Interviewer: How does a nanobody grip a helical surface where leucine, proline and alanine lie among charged side chains? That is the problem posed by the flagellar protein FliT from Natronospira.

The target sequence, possibly a single domain: MAAVFEQEWLERLPLPRRALLERVAELQTEIAEAAAGGDWVRTSELERQRAGKLHQLYRNLDSLSGEEGEALAEVTRRLIEEDRALVDRVARERDRLGVELGSLRRGQRAVDAYTRHAEG

The starting nanobody, numbered sequentially along its chain: QVQLVESGGGLVQAGGSLKVSCAASGRTSSLAIMAWFRQAPGKEREFVSGITRAGSTLYADSVKGRFTISRDNTKNTVSLQMDSLKPEDTAVYYCAALSLSDDVNGEFNEQDYWGQGTQVTVSS

Computed backbone of the complex, before any changes:
């Protein structure tokens, strides 16, 4: 478990941006769970929501003080790391399920081959 | 669409305590922030306190240490416990909520949802 973002930087951000970061963290967990379950429609929907929240995070930058802007920059460095980790995790889950599906197909081909031999 | 309904306002003597509450109904799953604002006669509405769904809080300097905001995501309520009340805390207290829905073009709306307000009067 990680404090995804340093508390010092979070406390410098306006409440709406803190809320956006909290939602992004929730979405990352939900994405990982949906991918682990093979629910790729849900995974895609959640990824789109995460992208939307990230877009919102960077709107109206002129409204931020220098200190708030610095905090957002530091948080952004962490977000880049989290994004890479999430992409890797989703890719691993897709590969895992692909391997499982391949095993199911091999089983069906064996049944088909057996059936062909028995007929003929 | 969200409806906010405040309750708990009233008359209290200086130094006393009062708790105001706000119940949200409707599409409450998207409420990222719930907050309290107040407006005294002849003054502009001012921020008092806010709280995110995850529990991160913010307080106006004038109420820090005296007011405590809390949120129950299961009941979709936000409460403001007001201790050590002063006559200058007299105001109409408004519940507000901010949605971070993608359907709002990804922009924050300053006043997504507002309640009708509840009067708090602190007598000397």
């Amino acid at each position: 478990m990680a404090a995804v973002f340093e508390q010092e930087w979070l406390e410098r951000l306006p409440l709406p941006r803190r809320a956006l970061l909290e939602r992004v963290a929730e979405l990352q967990t939900e994405i990982a769970e949906a991918a682990a379950g093979g629910d790729w429609v849900r995974t895609s929907e959640l990824e789109r929501q995460r992208a939307g929240k990230l877009h919102q995070l960077y709107r109206n930058l002129d409204s931020l003080s220098g200190e708030e802007g610095e905090a957002l920059a530091e948080v952004t460095r962490r977000l880049i790391e989290e994004d890479r980790a999430l992409v890797d995790r989703v890719a691993r889950e897709r590969d895992r399920l692909g391997v499982e599906l391949g095993s199911l197909r091999r089983g069906q081909r064996a049944v088909d081959a057996y059936t062909r031999h028995a007929e003929g | 669409q969200v409806q906010l309904v405040e309750s708990g306002g009233g008359l209290v003597q200086a130094g006393g305590s009062l708790k105001v509450s706000c119940a949200a109904s409707g599409r409450t799953s998207s409420l990222a922030i719930m907050a309290w604002f107040r407006q005294a006669p002849g003054k502009e509405r001012e921020f008092v306190s806010g709280i995110t769904r995850a529990g991160s809080t913010l307080y106006a300097d004038s109420v820090k240490g005296r007011f405590t905001i809390s949120r129950d995501n299961t009941k979709n309520t936000v409460s403001l416990q007001m201790d050590s009340l002063k006559p200058e805390d007299t105001a109409v207290y408004y519940c507000a909520a901010l949605s971070l829905s993608d359907d709002v073009n990804g922009e924050f709306n300053e006043q997504d949802y507002w309640g009708q307000g509840t009067q708090v009067t602190v007598s000397s």

Designer: It has to cover the nonpolar patch while satisfying the polar groups around it. All structures and outcomes here are computed predictions about the interface, not measurements.

Initially, the binder's Ile33 in CDR1 covers target Leu15, Pro16 and Ala19. CDR2 hydrogen-bonds to target Arg18 and Glu22, while Asp102 in CDR3 pairs with target Lys53.

Interviewer: Each trial edits the binder's best design so far, the template. What does p.Gly106Leu do in CDR3, where glycine only grazes target Arg59?

Designer: It is expected to help, and enters the template. The pose shifts and Leu106 rests against target Pro16, probably burying nonpolar surface that glycine cannot cover.

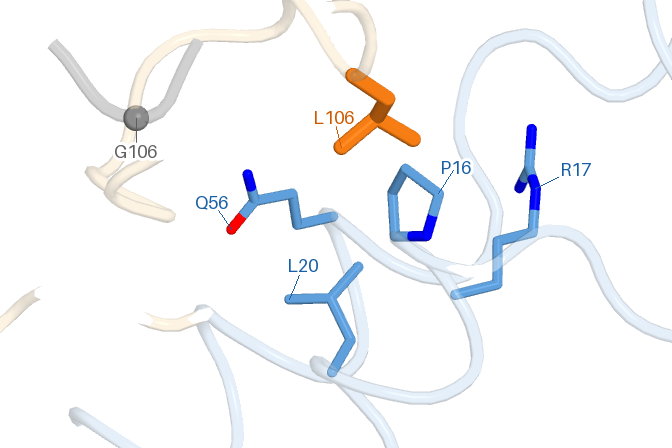
p.Gly106Leu near target Pro16, Arg17, Leu20 and Gln56, with the old binder laid onto the new pose (old side chain gray, new orange, target blue). In every panel, a dashed line is a polar contact in that particular model; only those that persist from model to model count as bonds in the text.

Interviewer: Next is p.Ser56Arg+p.Leu106Ser. Ser56 in CDR2 brushes target Leu15, Arg18 and Glu22, and Leu106 has that proline contact.

Designer: A large predicted loss, with no reliable binding arrangement. Arginine might repel target Arg18, and serine gives up nonpolar bulk, but either could be responsible.

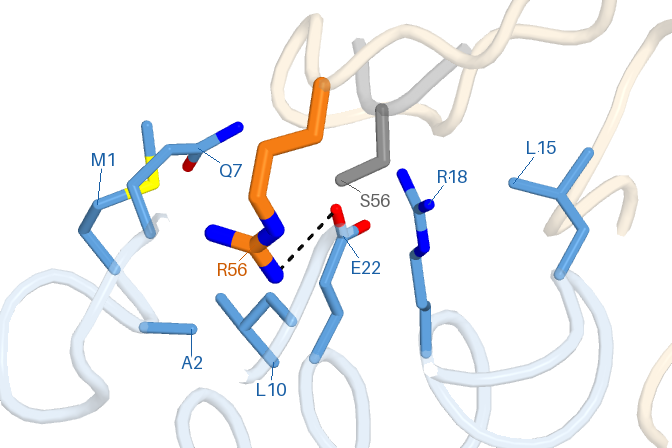
p.Ser56Arg near target Leu15, Arg18 and Glu22.

Interviewer: And p.Ser101Gly, where the CDR3 backbone hydrogen-bonds to target Gln56?

Designer: It scores level with the template, so serine stays. Glycine keeps the bond, which needs no side chain, and binder Leu106 picks up target Arg59.

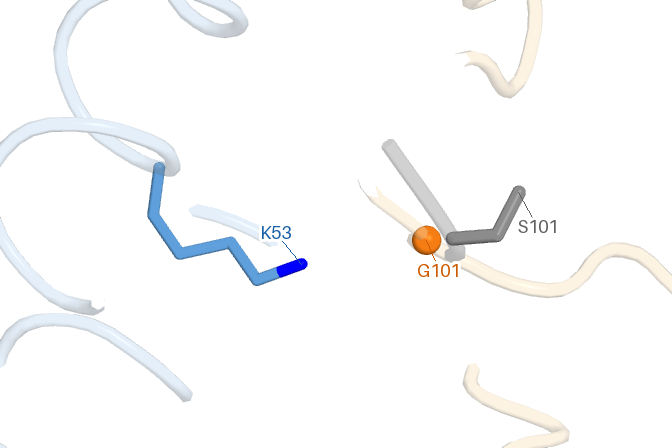
p.Ser101Gly near target Lys53.

Interviewer: What about p.Gly50Ser? This CDR2 glycine lightly touches target Leu15.

Designer: It scores far below the template, and the complex cannot be placed with confidence. There may be no room for even a small side chain.

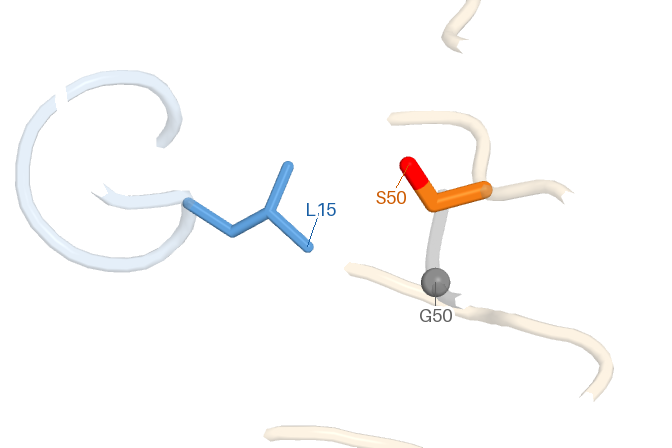
p.Gly50Ser beside target Leu15.

Interviewer: Then p.Gly50Glu+p.Leu106Phe changes that glycine and the leucine lying on target Pro16.

Designer: The pair is predicted to weaken binding greatly, leaving no dependable pose. Glutamate fits the idea of crowding at position 50, so phenylalanine cannot be judged separately.

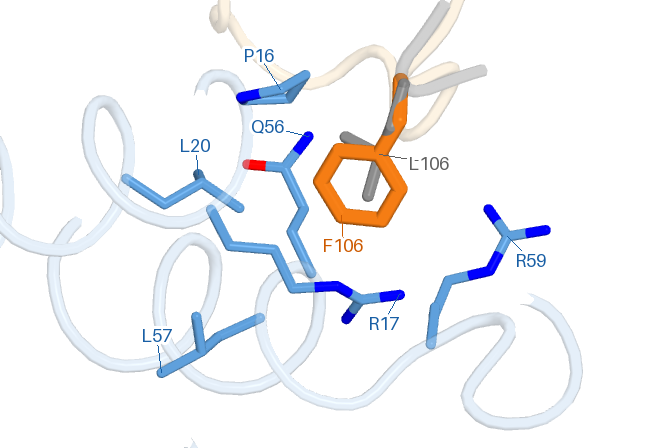
p.Leu106Phe near target Pro16, Arg17, Leu20 and Gln56.

Interviewer: How does p.Ile51Leu+p.Leu58Ile fare in CDR2? Ile51 skims target Leu15, and Leu58 sits against it.

Designer: It is expected to hurt badly, and no convincing pose emerges. Both replacements merely move a branch point, which suggests that shape matters at one position or both.

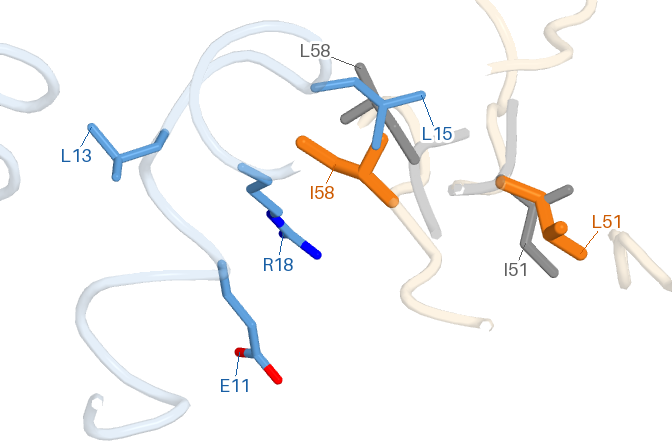
p.Ile51Leu+p.Leu58Ile near target Leu15 and Arg18.

Interviewer: In CDR3, consider p.Leu98Trp+p.Val104Pro. Leu98 has no consistent partner in this template, while Val104 leans on target Arg59.

Designer: That is a predicted gain, and both are carried forward. Trp98 has no steady contact either, and Pro104 just brushes target Gly52, Gln56 and Arg59.

Elsewhere, the backbone bond to target Lys53 passes from binder Leu100 to Ser101. Leu100 reaches target Arg23, Ala54 bonds through its backbone to target Glu22, and Leu106 leaves target Pro16. Proline may favor a useful loop shape, though neither replacement is isolated.

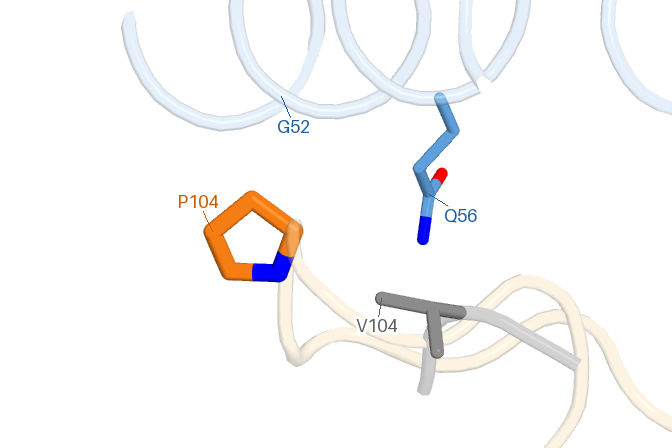
p.Val104Pro near target Gly52 and Gln56, with the old binder laid onto the new pose.

Interviewer: What of p.Ser101Arg, now that this backbone bonds to target Lys53 and Gln56?

Designer: It scores below the template. The Lys53 bond survives, but binder residues 101 and 103 both lose their backbone bonds to Gln56. A long, positive side chain near a lysine may displace the loop.

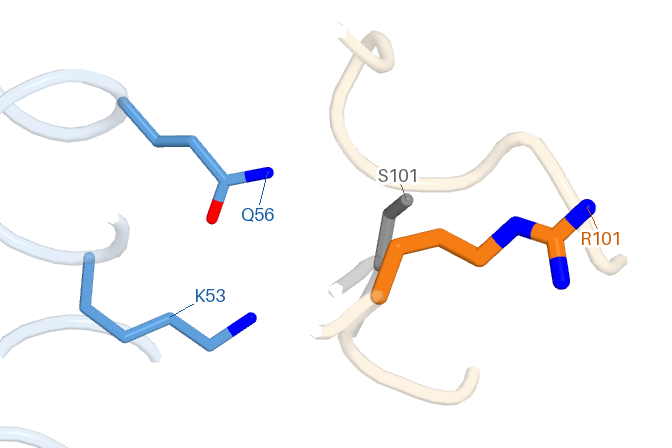
p.Ser101Arg near target Lys53 and Gln56.

Interviewer: Take p.Thr52His+p.Thr57Tyr in CDR2. Thr52 contacts target Ala19 and hydrogen-bonds to Glu22, while the Thr57 backbone bonds to target Arg18.

Designer: The predicted loss is large, and the docking becomes uncertain. Either ring might crowd a loop that lies close against the helix.

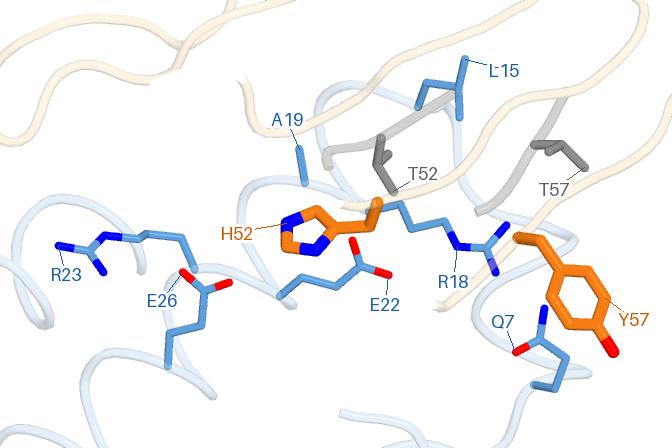
p.Thr52His+p.Thr57Tyr near target Arg18, Ala19 and Glu22.

Interviewer: And p.Thr57Ala+p.Asn105Asp? Thr57 has that backbone bond, and Asn105 in CDR3 hardly meets target Arg59.

Designer: Together they are predicted to strengthen binding, and they join the template. Ala57 retains the bond to Arg18, while Asp105 makes a salt bridge and a backbone bond with Arg59. Charge pairing is a plausible reason, although alanine may contribute.

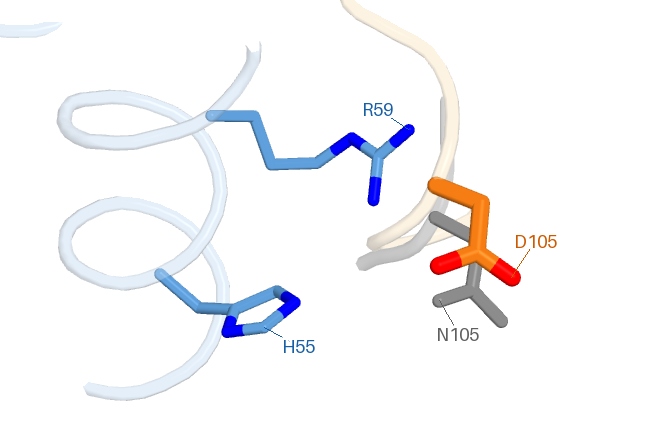
p.Asn105Asp near target His55 and Arg59.

Interviewer: What happens with p.Ile33Val+p.Glu107Gly? Ile33 covers target Leu15, Pro16 and Ala19, and Glu107 in CDR3 forms a salt bridge with target Arg17.

Designer: This is expected to hurt. Valine reaches only Leu15, and glycine loses the bridge, merely grazing target Leu20, Lys53 and Gln56. Binder residues 105 and 106 gain backbone bonds as 101 and 103 lose theirs to Gln56, and Leu100 leaves target Ala19. Reduced coverage and a rearranged loop could both matter.

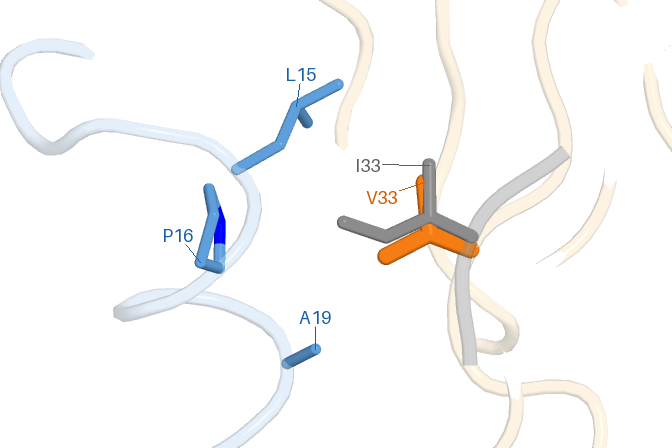
p.Ile33Val near target Leu15, Pro16 and Ala19.

Interviewer: Now p.Ala32Leu+p.Thr52Asn. Ala32 in CDR1 lies at the edge of target Ala19, and Thr52 holds Ala19 and Glu22.

Designer: The pair scores far below the template, without a trustworthy pose. Threonine's compact mix of methyl and hydroxyl may be hard to replace, but leucine could also clash.

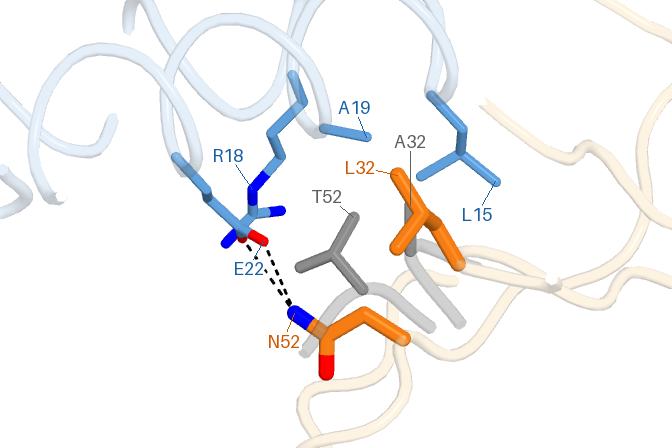
p.Ala32Leu+p.Thr52Asn near target Arg18, Ala19 and Glu22.

Interviewer: How about p.Ile51Trp+p.Phe108Tyr? Ile51 has its faint contact with target Leu15, and Phe108 in CDR3 presses on target Pro16.

Designer: Binding is predicted to weaken sharply, and no pose is credible. Position 51 usually faces the nanobody's core, where tryptophan could distort CDR2. Tyrosine's extra hydroxyl is another possible cause.

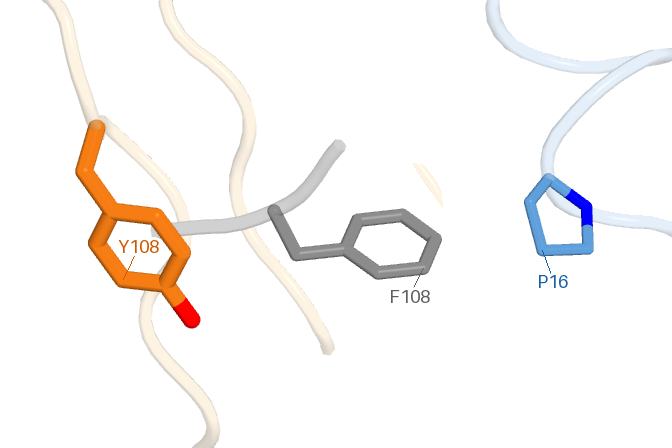
p.Phe108Tyr near target Pro16, with the variant laid onto the earlier design's pose.

Interviewer: In CDR2, Arg53 pairs with target Glu26, and Ser56 hydrogen-bonds to target Arg18. What does p.Arg53Ala+p.Ser56Arg bring?

Designer: A heavy predicted loss, with the binder's position unresolved. It removes one side of a salt bridge and puts a positive charge beside Arg18. Arg56 never appears alone, so its role remains an inference.

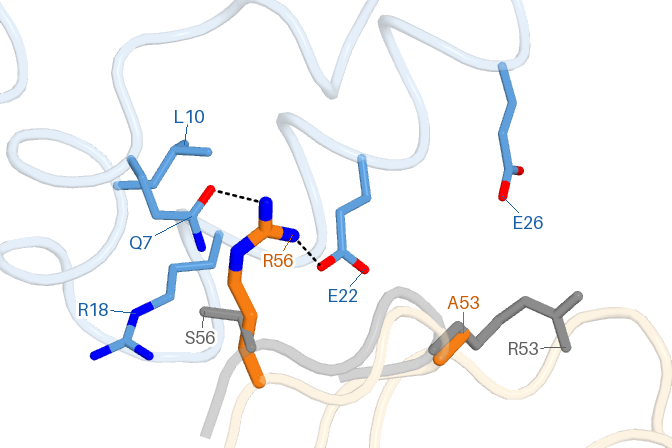
p.Arg53Ala+p.Ser56Arg near target Arg18, Glu22 and Glu26.

Interviewer: And p.Leu58Phe, where leucine meets target Leu15?

Designer: That alone is expected to hurt greatly, and the model settles on no firm arrangement. The rigid ring probably fits poorly between target Leu15 and Arg18.

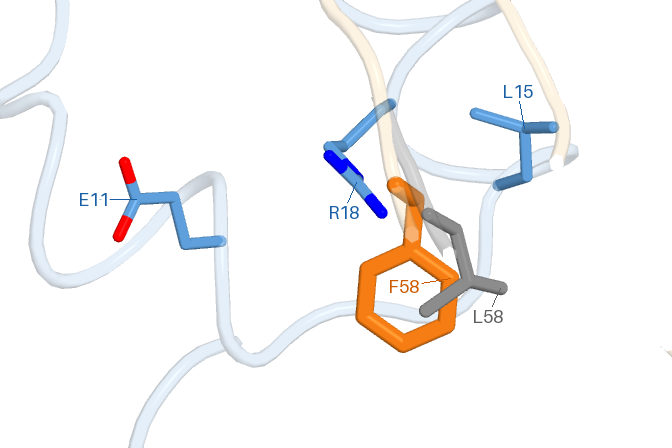
p.Leu58Phe near target Glu11, Leu15 and Arg18.

Interviewer: Then p.Leu58Asp+p.Gln111Tyr changes the same leucine, plus a CDR3 glutamine with no lasting target contact.

Designer: It scores above the template and replaces it. Asp58 still touches Leu15 and adds a salt bridge to target Arg18, while Tyr111 finds no regular partner.

Binder Trp98 now meets target Pro16. Leu106 trades a backbone bond to target Gln56 for packing against Leu20 and Gln56, and Leu100 loses target Ala19. The new charge pair is the likeliest explanation, though tyrosine could act indirectly.

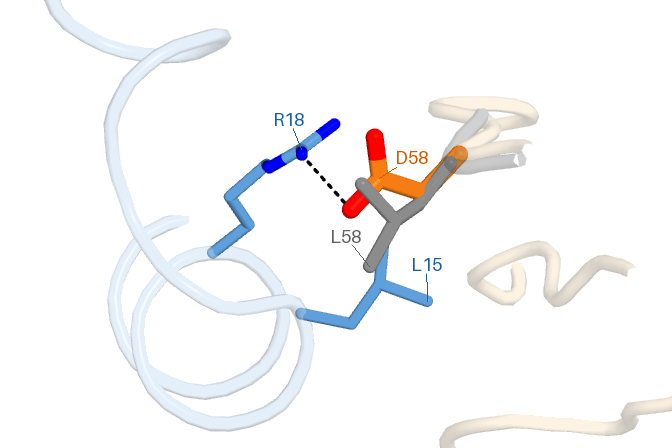
p.Leu58Asp near target Leu15 and Arg18.

Interviewer: What about p.Ser99Glu+p.Glu107Leu? Neither CDR3 residue has a stable target contact in this template.

Designer: The prediction is essentially unchanged, and so is the template. Neither new side chain engages the target steadily, which probably explains the tolerance.

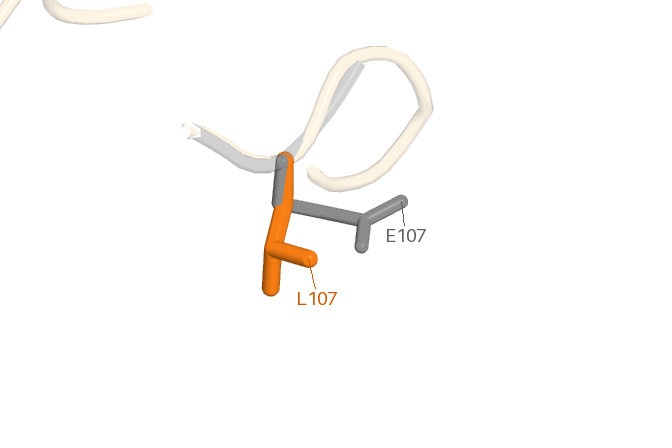
p.Glu107Leu, with no target residue close enough to be drawn.

Interviewer: And p.Glu107Leu+p.Phe108Thr? Glu107 is unengaged, while Phe108 spans target Pro16, Arg17, Leu20, Arg59 and Asn60.

Designer: It scores about the same and is not kept. Thr108 only grazes Pro16, but Leu107 moves onto Arg17 and Leu20 and makes a backbone bond to Asn60.

Binder Phe47 reaches target Leu15, Asp102 loses its bridge to target Lys53, and Leu106 swaps its packing for a backbone bond to target Gln56. Leu107 seems to take over part of phenylalanine's job.

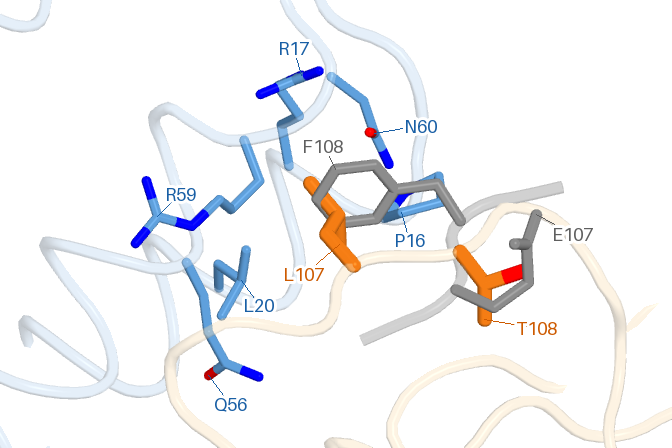
p.Glu107Leu+p.Phe108Thr near target Pro16, Arg17, Leu20, Arg59 and Asn60.

Interviewer: Which design is best overall?

Designer: The one carrying p.Thr57Ala+p.Leu58Asp+p.Leu98Trp+p.Val104Pro+p.Asn105Asp+p.Leu106 in place of Gly106, with p.Gln111Tyr. It scores far above the start, and its predicted interface is confident.

Its sequence: QVQLVESGGGLVQAGGSLKVSCAASGRTSSLAIMAWFRQAPGKEREFVSGITRAGSADYADSVKGRFTISRDNTKNTVSLQMDSLKPEDTAVYYCAAWSLSDDPDLEFNEYDYWGQGTQVTVSS

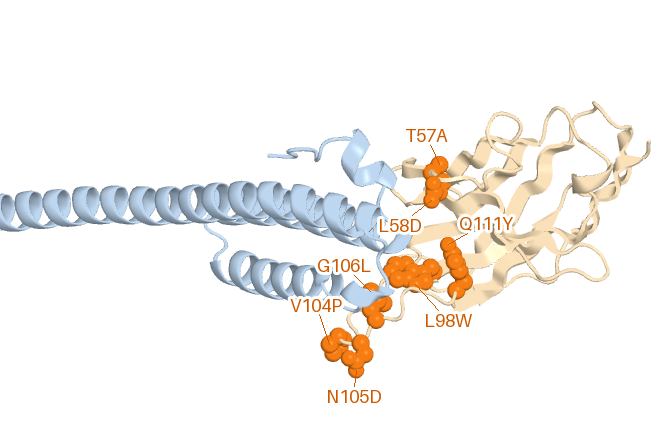
The whole final complex, with the target pale blue, the binder pale orange and side chains that differ from the start as orange spheres.

Interviewer: So what does this target want from a binder?

Designer: The predictions favor nonpolar cover over target Leu15, Pro16 and Leu20, supplied by binder Ile33, Trp98, Leu100, Leu106 and Phe108. Around that patch, they favor acidic partners for positive charges: binder Asp58 for target Arg18 and Asp102 for Lys53. Asp105 arrives with a bridge to Arg59, though that is not among the final design's main contacts.

They also favor compact CDR2 residues, with Thr52 bonding to target Glu22 and Ser56 to Arg18, and a CDR3 shape that presents its backbone to Lys53 and Gln56.

They argue against a side chain at binder position 50, phenylalanine at 58 and arginine at 101. Arginine at 56 and replacements at 51 or 52 also look risky, although that evidence comes only from paired changes.